# Reading a minibinder's interface with PPE50

The surface our binder covers is made of two helical stretches and the short loop between them, which carries a pair of tryptophans. It belongs to PPE50, an uncharacterized PPE family protein from Mycobacterium tuberculosis.

Here is the target: MDYAFLPPEINSARMYSGPGPNSMLVAAASWDALAAELASAAENYGSVIARLTGMHWWGPASTSMLAMSAPYVEWLERTAAQTKQTATQARAAAAAFEQAHAMTVPPALVTGIRGAIVVETASASNTAGTPP

And here is our starting minibinder, 94 residues long: GRYTVEIIDEYGNPIADIVSVYEYGDDDQILTFTDQYGEEDILRISDDDPEDEQIEDIVNAATLVAFVLGYEAIEIIIDDDDNEITIIVRPRNQ

The binder's fourth strand runs along the target's His56, Trp57 and Trp58, while its first helix lies against target residues from Val48 to Met68. Every structure and verdict we discuss is a computed prediction, with no experiment behind it. We compare each mutant with the working design, the best so far, and keep its replacements only when I say so.

## Mutant 1

We change strand glutamate 40 to valine and leucine 43 to lysine. The glutamate grazes target Gly59 and Pro60; the leucine rests against target His56 and Trp57. The predicted verdict is severe impairment. No reliable pose emerges, perhaps because lysine brings charge into a nonpolar contact, though either replacement could be responsible.

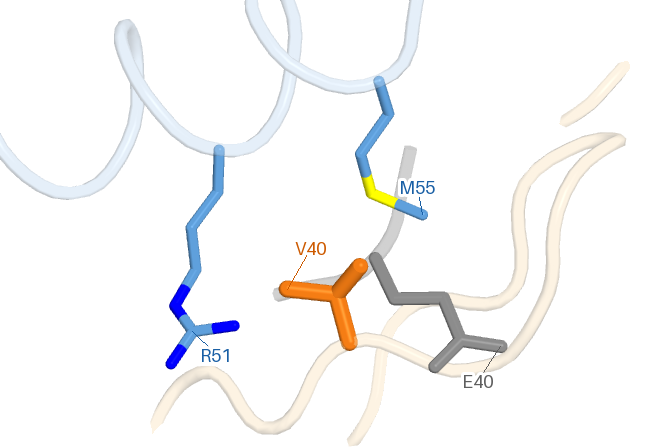
Glutamate 40 to valine, old binder overlaid on the new pose, with the old side chain gray, the new orange, and target Arg51 and Met55 blue. Throughout, dashed lines are the polar contacts of just the one model drawn; the discussion ignores those that don't recur across predictions.

## Mutant 2

Next come arginine 44 to histidine and aspartate 49 to tyrosine. The arginine pairs backbones with target His56 and touches Trp58; the loop aspartate forms a salt bridge with target Arg51. This binder is predicted to bind about as strongly as before. Histidine keeps the strand contacts and tyrosine meets target His56, possibly offsetting lost salt bridges to Arg51.

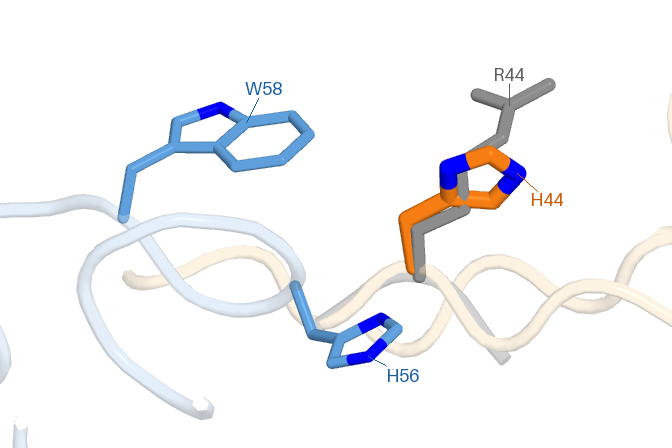
Arginine 44 to histidine, beside target His56 and Trp58.

## Mutant 3

On the helix, we change asparagine 60 to aspartate and leucine 64 to phenylalanine. The asparagine touches target Val48; the leucine, target Ile49, Trp57 and Met65. The target is expected to be bound about as well as by the working design. Aspartate makes only glancing contacts, while the ring trades target Ile49 for Ser64 and Met68, so gains and losses may cancel.

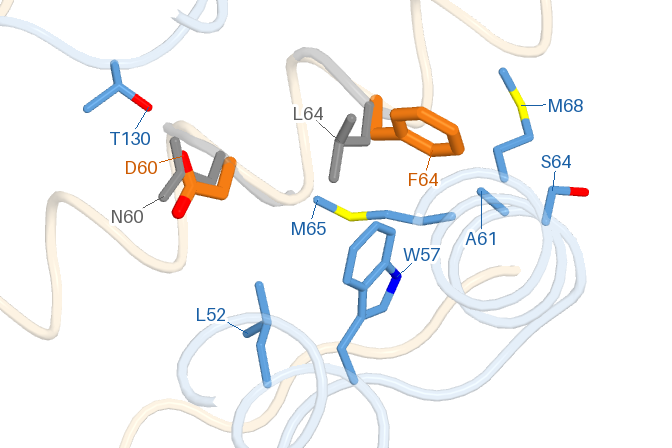
Asparagine 60 to aspartate and leucine 64 to phenylalanine, overlaid near target Leu52, Trp57 and Met65.

## Mutant 4

Now leucine 64 to phenylalanine comes with arginine 2 to threonine, at a loop position without steady target contact. The computed verdict is impairment. The ring keeps target Trp57 and Met65 but loses Ile49, this time gaining no partners. That may be the cost, although neither replacement is tested alone.

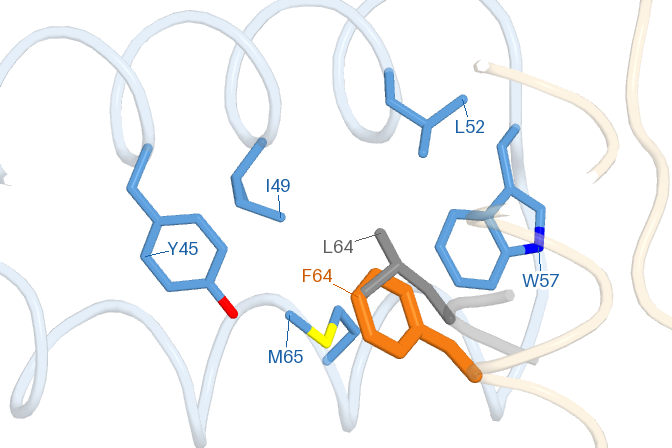
Leucine 64 to phenylalanine, among target Ile49, Trp57 and Met65.

## Mutant 5

We change aspartate 41 to glycine and isoleucine 42 to threonine. The aspartate hydrogen-bonds to target Trp57 and the backbone of Ala61 and Ser62; the isoleucine pairs backbones with target Trp58. Predicted binding is far weaker, with no dependable pose. Losing the aspartate's hydrogen bonds is a plausible cause, but threonine may contribute.

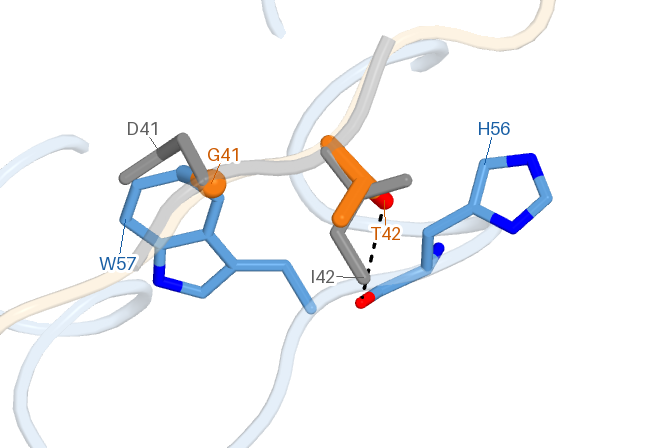
Aspartate 41 to glycine and isoleucine 42 to threonine, overlaid near target His56 and Trp57.

## Mutant 6

What about aspartate 41 to tryptophan alone, where the aspartate nestles against target Trp57 through Ala61? In the model, the target is bound far worse than by the working design, and placement is uncertain. A bulky ring probably cannot replace a small hydrogen-bond acceptor at the start of a target helix.

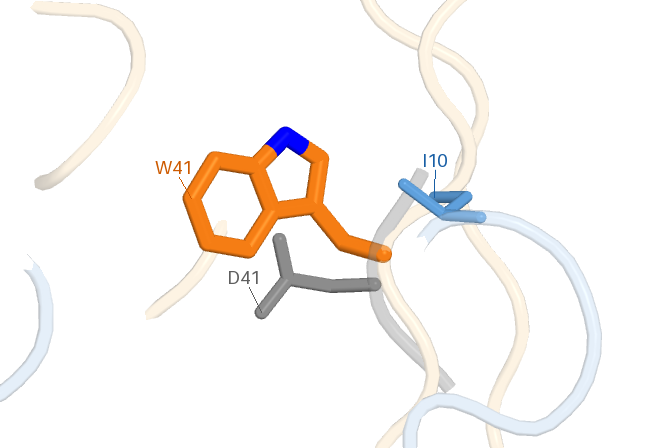
Aspartate 41 to tryptophan, overlaid near target Ile10.

## Mutant 7

Next door, we change isoleucine 42 to glycine, at the backbone link to target Trp58. The predicted verdict is slight improvement, and we carry glycine forward. The link survives, since it needs no side chain, and binder Ile30 now reaches that tryptophan, perhaps using the vacated space.

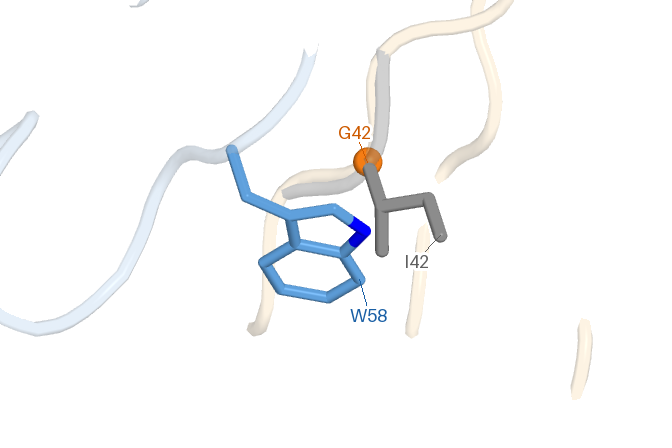
Isoleucine 42 to glycine, beside target Trp58.

## Mutant 8

We change valine 65 to tyrosine, where the helix leans on target Trp57. This binder is predicted to bind more strongly, so tyrosine stays. It touches both Trp57 and Ala61 of the target, suggesting that the larger ring fills this space more fully.

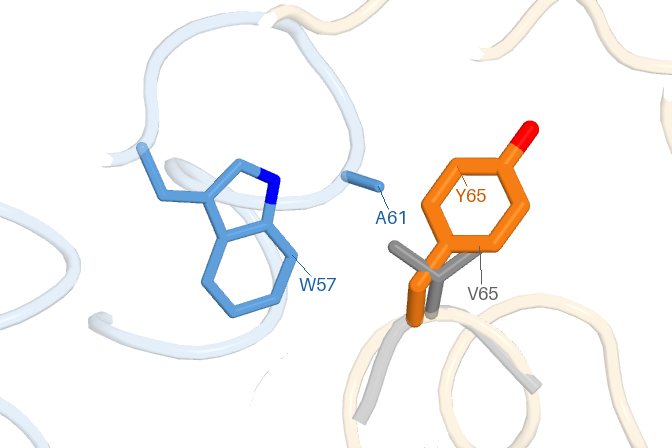
Valine 65 to tyrosine, beside target Trp57 and Ala61.

## Mutant 9

Now we return glycine 42 to isoleucine, opposite target Trp58. The target is expected to be bound about equally well, and glycine remains. Isoleucine touches that tryptophan while binder Ile30, Asp41 and Arg44 let go of it, apparently an even exchange.

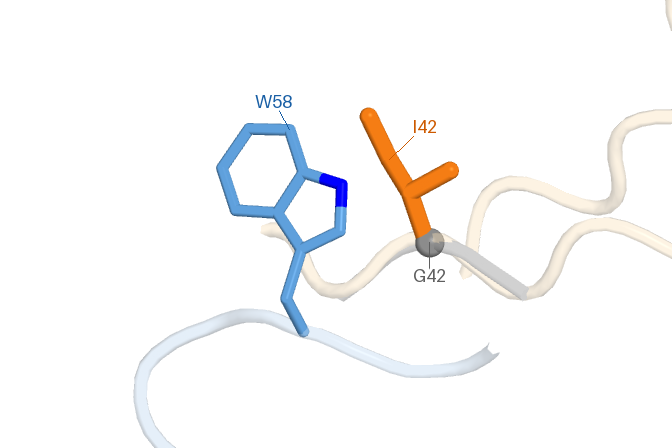
Glycine 42 to isoleucine, beside target Trp58.

## Mutant 10

Consider aspartate 57 to isoleucine. This helix aspartate forms a salt bridge with target Arg51 and touches Leu52. The computed verdict is severe impairment, with no trustworthy pose. Isoleucine cannot pair with a charge, though whether that explains the result is unclear.

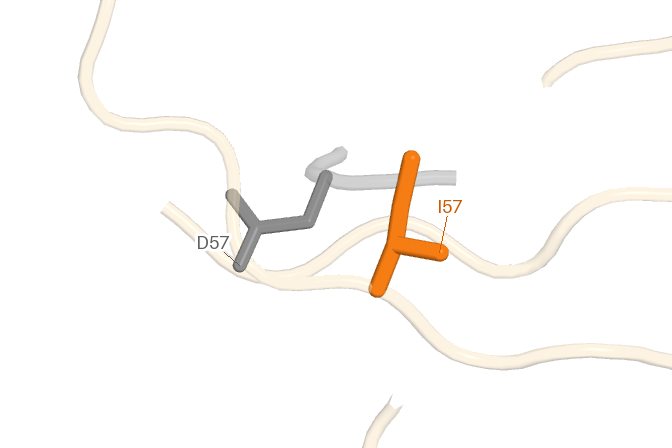
Aspartate 57 to isoleucine, overlaid, with no target residue close enough to draw.

## Mutant 11

We combine aspartate 41 to tyrosine with glycine 42 to threonine, changing two residues hydrogen-bonded to the target's tryptophan loop. Modelled binding is far weaker, and the binder finds no convincing position. The missing carboxylate may be responsible, but this pair cannot establish that.

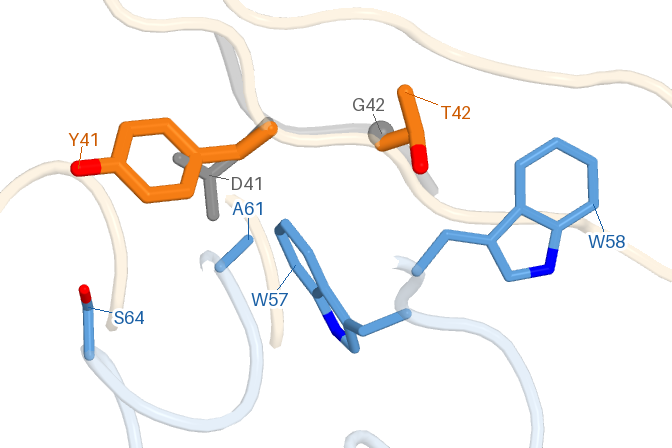
Aspartate 41 to tyrosine and glycine 42 to threonine, overlaid near target Trp57, Trp58 and Ala61.

## Mutant 12

Next is aspartate 41 to phenylalanine, facing the backbone of target Ala61 and Ser62. The target is predicted to be bound far worse than by the working design. No pose is dependable, plausibly because this ring offers that backbone no comparable hydrogen bonds.

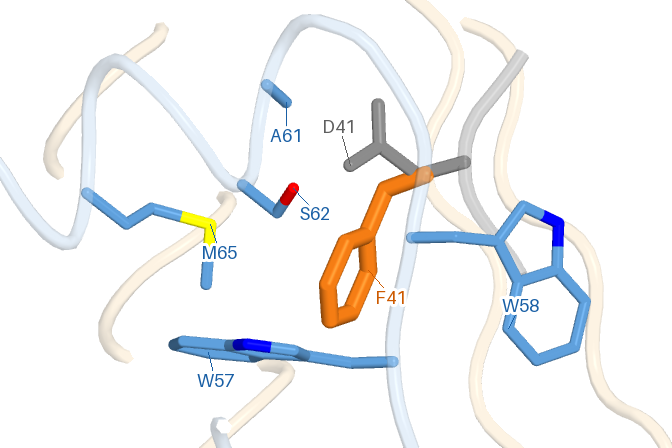
Aspartate 41 to phenylalanine, overlaid near target Trp57, Ala61 and Ser62.

## Mutant 13

We change asparagine 60 to tyrosine, against target Val48. The predicted verdict is essentially no change. Tyrosine touches the same valine, so its extra bulk seems to add little.

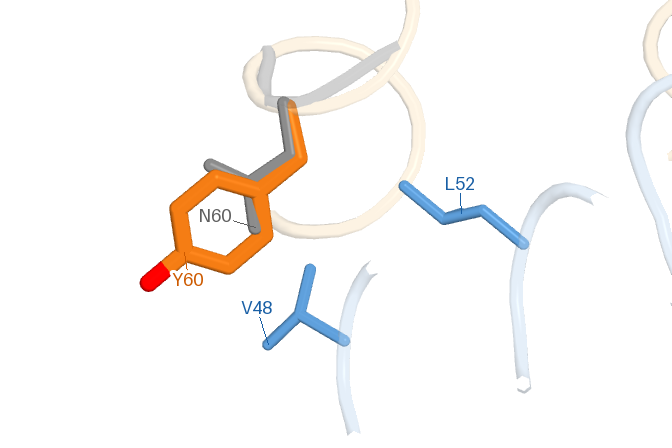
Asparagine 60 to tyrosine, beside target Val48 and Leu52.

## Mutant 14

Here is aspartate 41 to tyrosine by itself, at the hydrogen bonds to target Trp57, Ala61 and Ser62. This binder is expected to bind far more weakly, without a settled pose. Tyrosine alone is therefore enough; its distant hydroxyl apparently cannot stand in for a compact carboxylate.

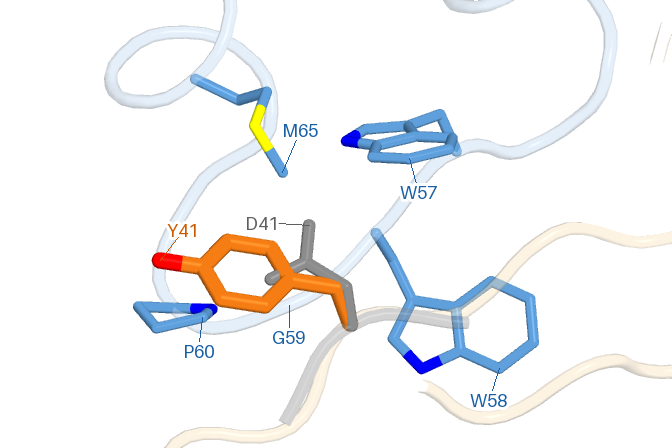
Aspartate 41 to tyrosine, overlaid near target Trp57 through Pro60.

## Mutant 15

We combine glycine 42 to isoleucine with aspartate 57 to isoleucine. The glycine pairs with target Trp58; the aspartate meets target Arg51 and Leu52. The target is predicted to be bound better than by the working design, and we keep both.

Binder Ile42 retains the backbone bond and rests on target Trp58, binder Ile57 meets target His56, and binder Ala61 reaches target Trp57. Nonpolar packing may compensate for the salt bridge. Yet separately, one replacement is neutral and the other very damaging, and the contacts do not explain that reversal.

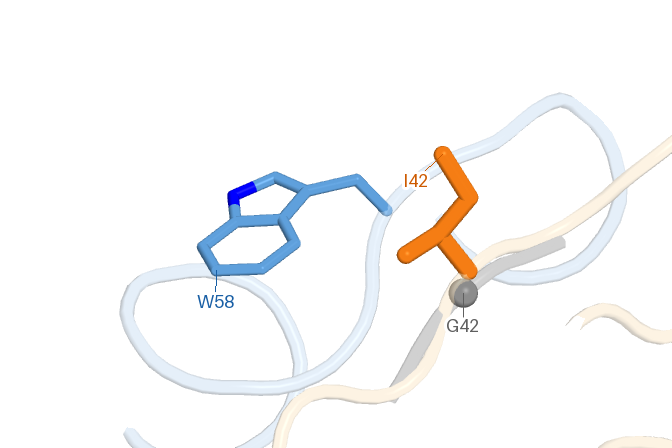
Glycine 42 to isoleucine, beside target Trp58.

## Mutant 16

We change loop aspartate 49 to asparagine, at a position that now only brushes target His56. The computed verdict is severe impairment, with no reliable pose. A charge disappears, but so faint a contact does not explain the effect.

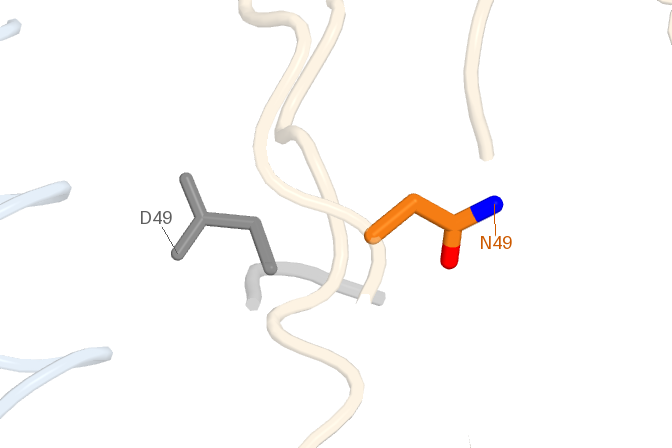
Aspartate 49 to asparagine, overlaid, with no target residue close enough to draw.

## Mutant 17

We revisit aspartate 41 to phenylalanine in this working design, where the aspartate still bonds to target Trp57, Ala61 and Ser62. Predicted binding is far weaker and placement uncertain. The added packing apparently cannot make up for those bonds.

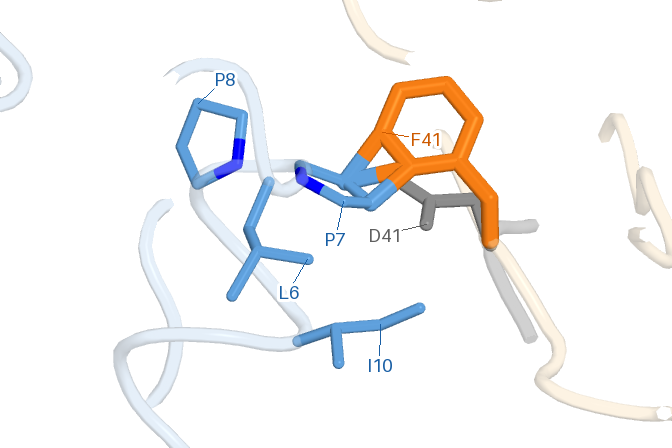
Aspartate 41 to phenylalanine, overlaid near target Leu6, Pro7, Pro8 and Ile10.

## Mutant 18

We pair aspartate 41 to isoleucine, at those same bonds, with valine 68 to glutamate, against target Ala61, Ser64 and Met65. The target is expected to be bound far worse, and no credible pose appears. Lost hydrogen bonds, charge on a largely nonpolar patch, or both could be responsible.

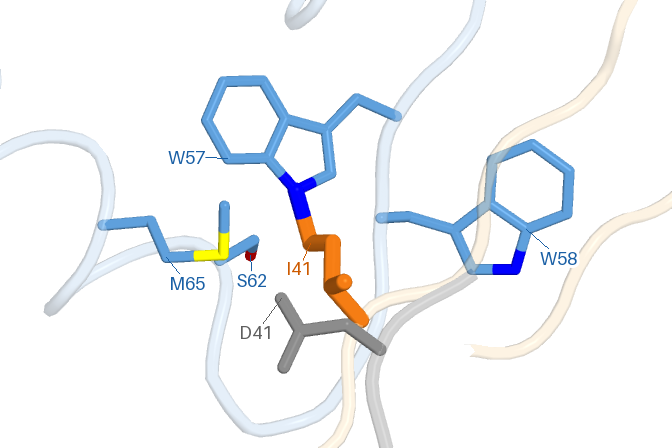
Aspartate 41 to isoleucine, overlaid near target Trp57, Trp58, Ser62 and Met65.

## What this target wants

Our best design is mutant 15: GRYTVEIIDEYGNPIADIVSVYEYGDDDQILTFTDQYGEEDILRISDDDPEDEQIEIIVNAATLYAFVLGYEAIEIIIDDDDNEITIIVRPRNQ

With position 42 back to isoleucine, its net replacements are aspartate 57 to isoleucine and valine 65 to tyrosine. It ranks far above the start, and its predicted interface is moderately confident.

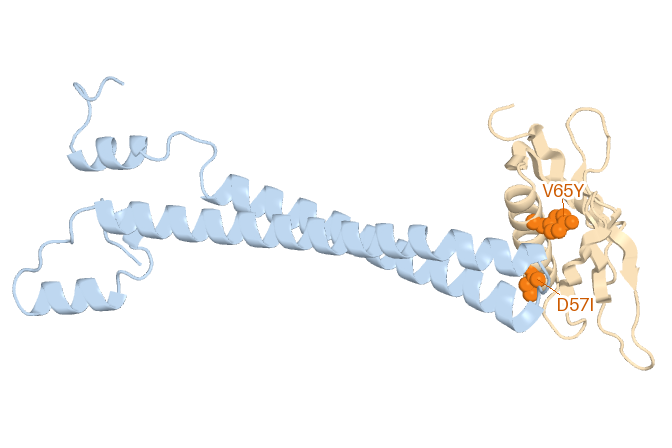
The final complex, with the target pale blue, the binder pale orange, and side chains that differ from the start as orange spheres.

On the binder's strand, the predictions favor Asp41, a small acceptor for target Trp57 and the backbone of Ala61 and Ser62. Binder positions 42 and 44 pair with target Trp58 and His56 through their backbones and allow some variety in side chains, with nonpolar Leu43 between them.

On the binder's helix, they favor hydrophobic cover: Ala61, Leu64 and an aromatic Tyr65 surround target Trp57, while binder Phe67 and Val68 meet the target's methionines. Binder Glu53 retains a salt bridge to target Arg51. In the binder, Ile57 is favored alongside Ile42 but strongly disfavored alongside Gly42, so judge those positions together.

The predictions argue against replacing binder Asp41, against asparagine at 49 in the final design and, less certainly, against charge at 43 or 68. Larger rings at binder positions 60 and 64 show no predicted benefit.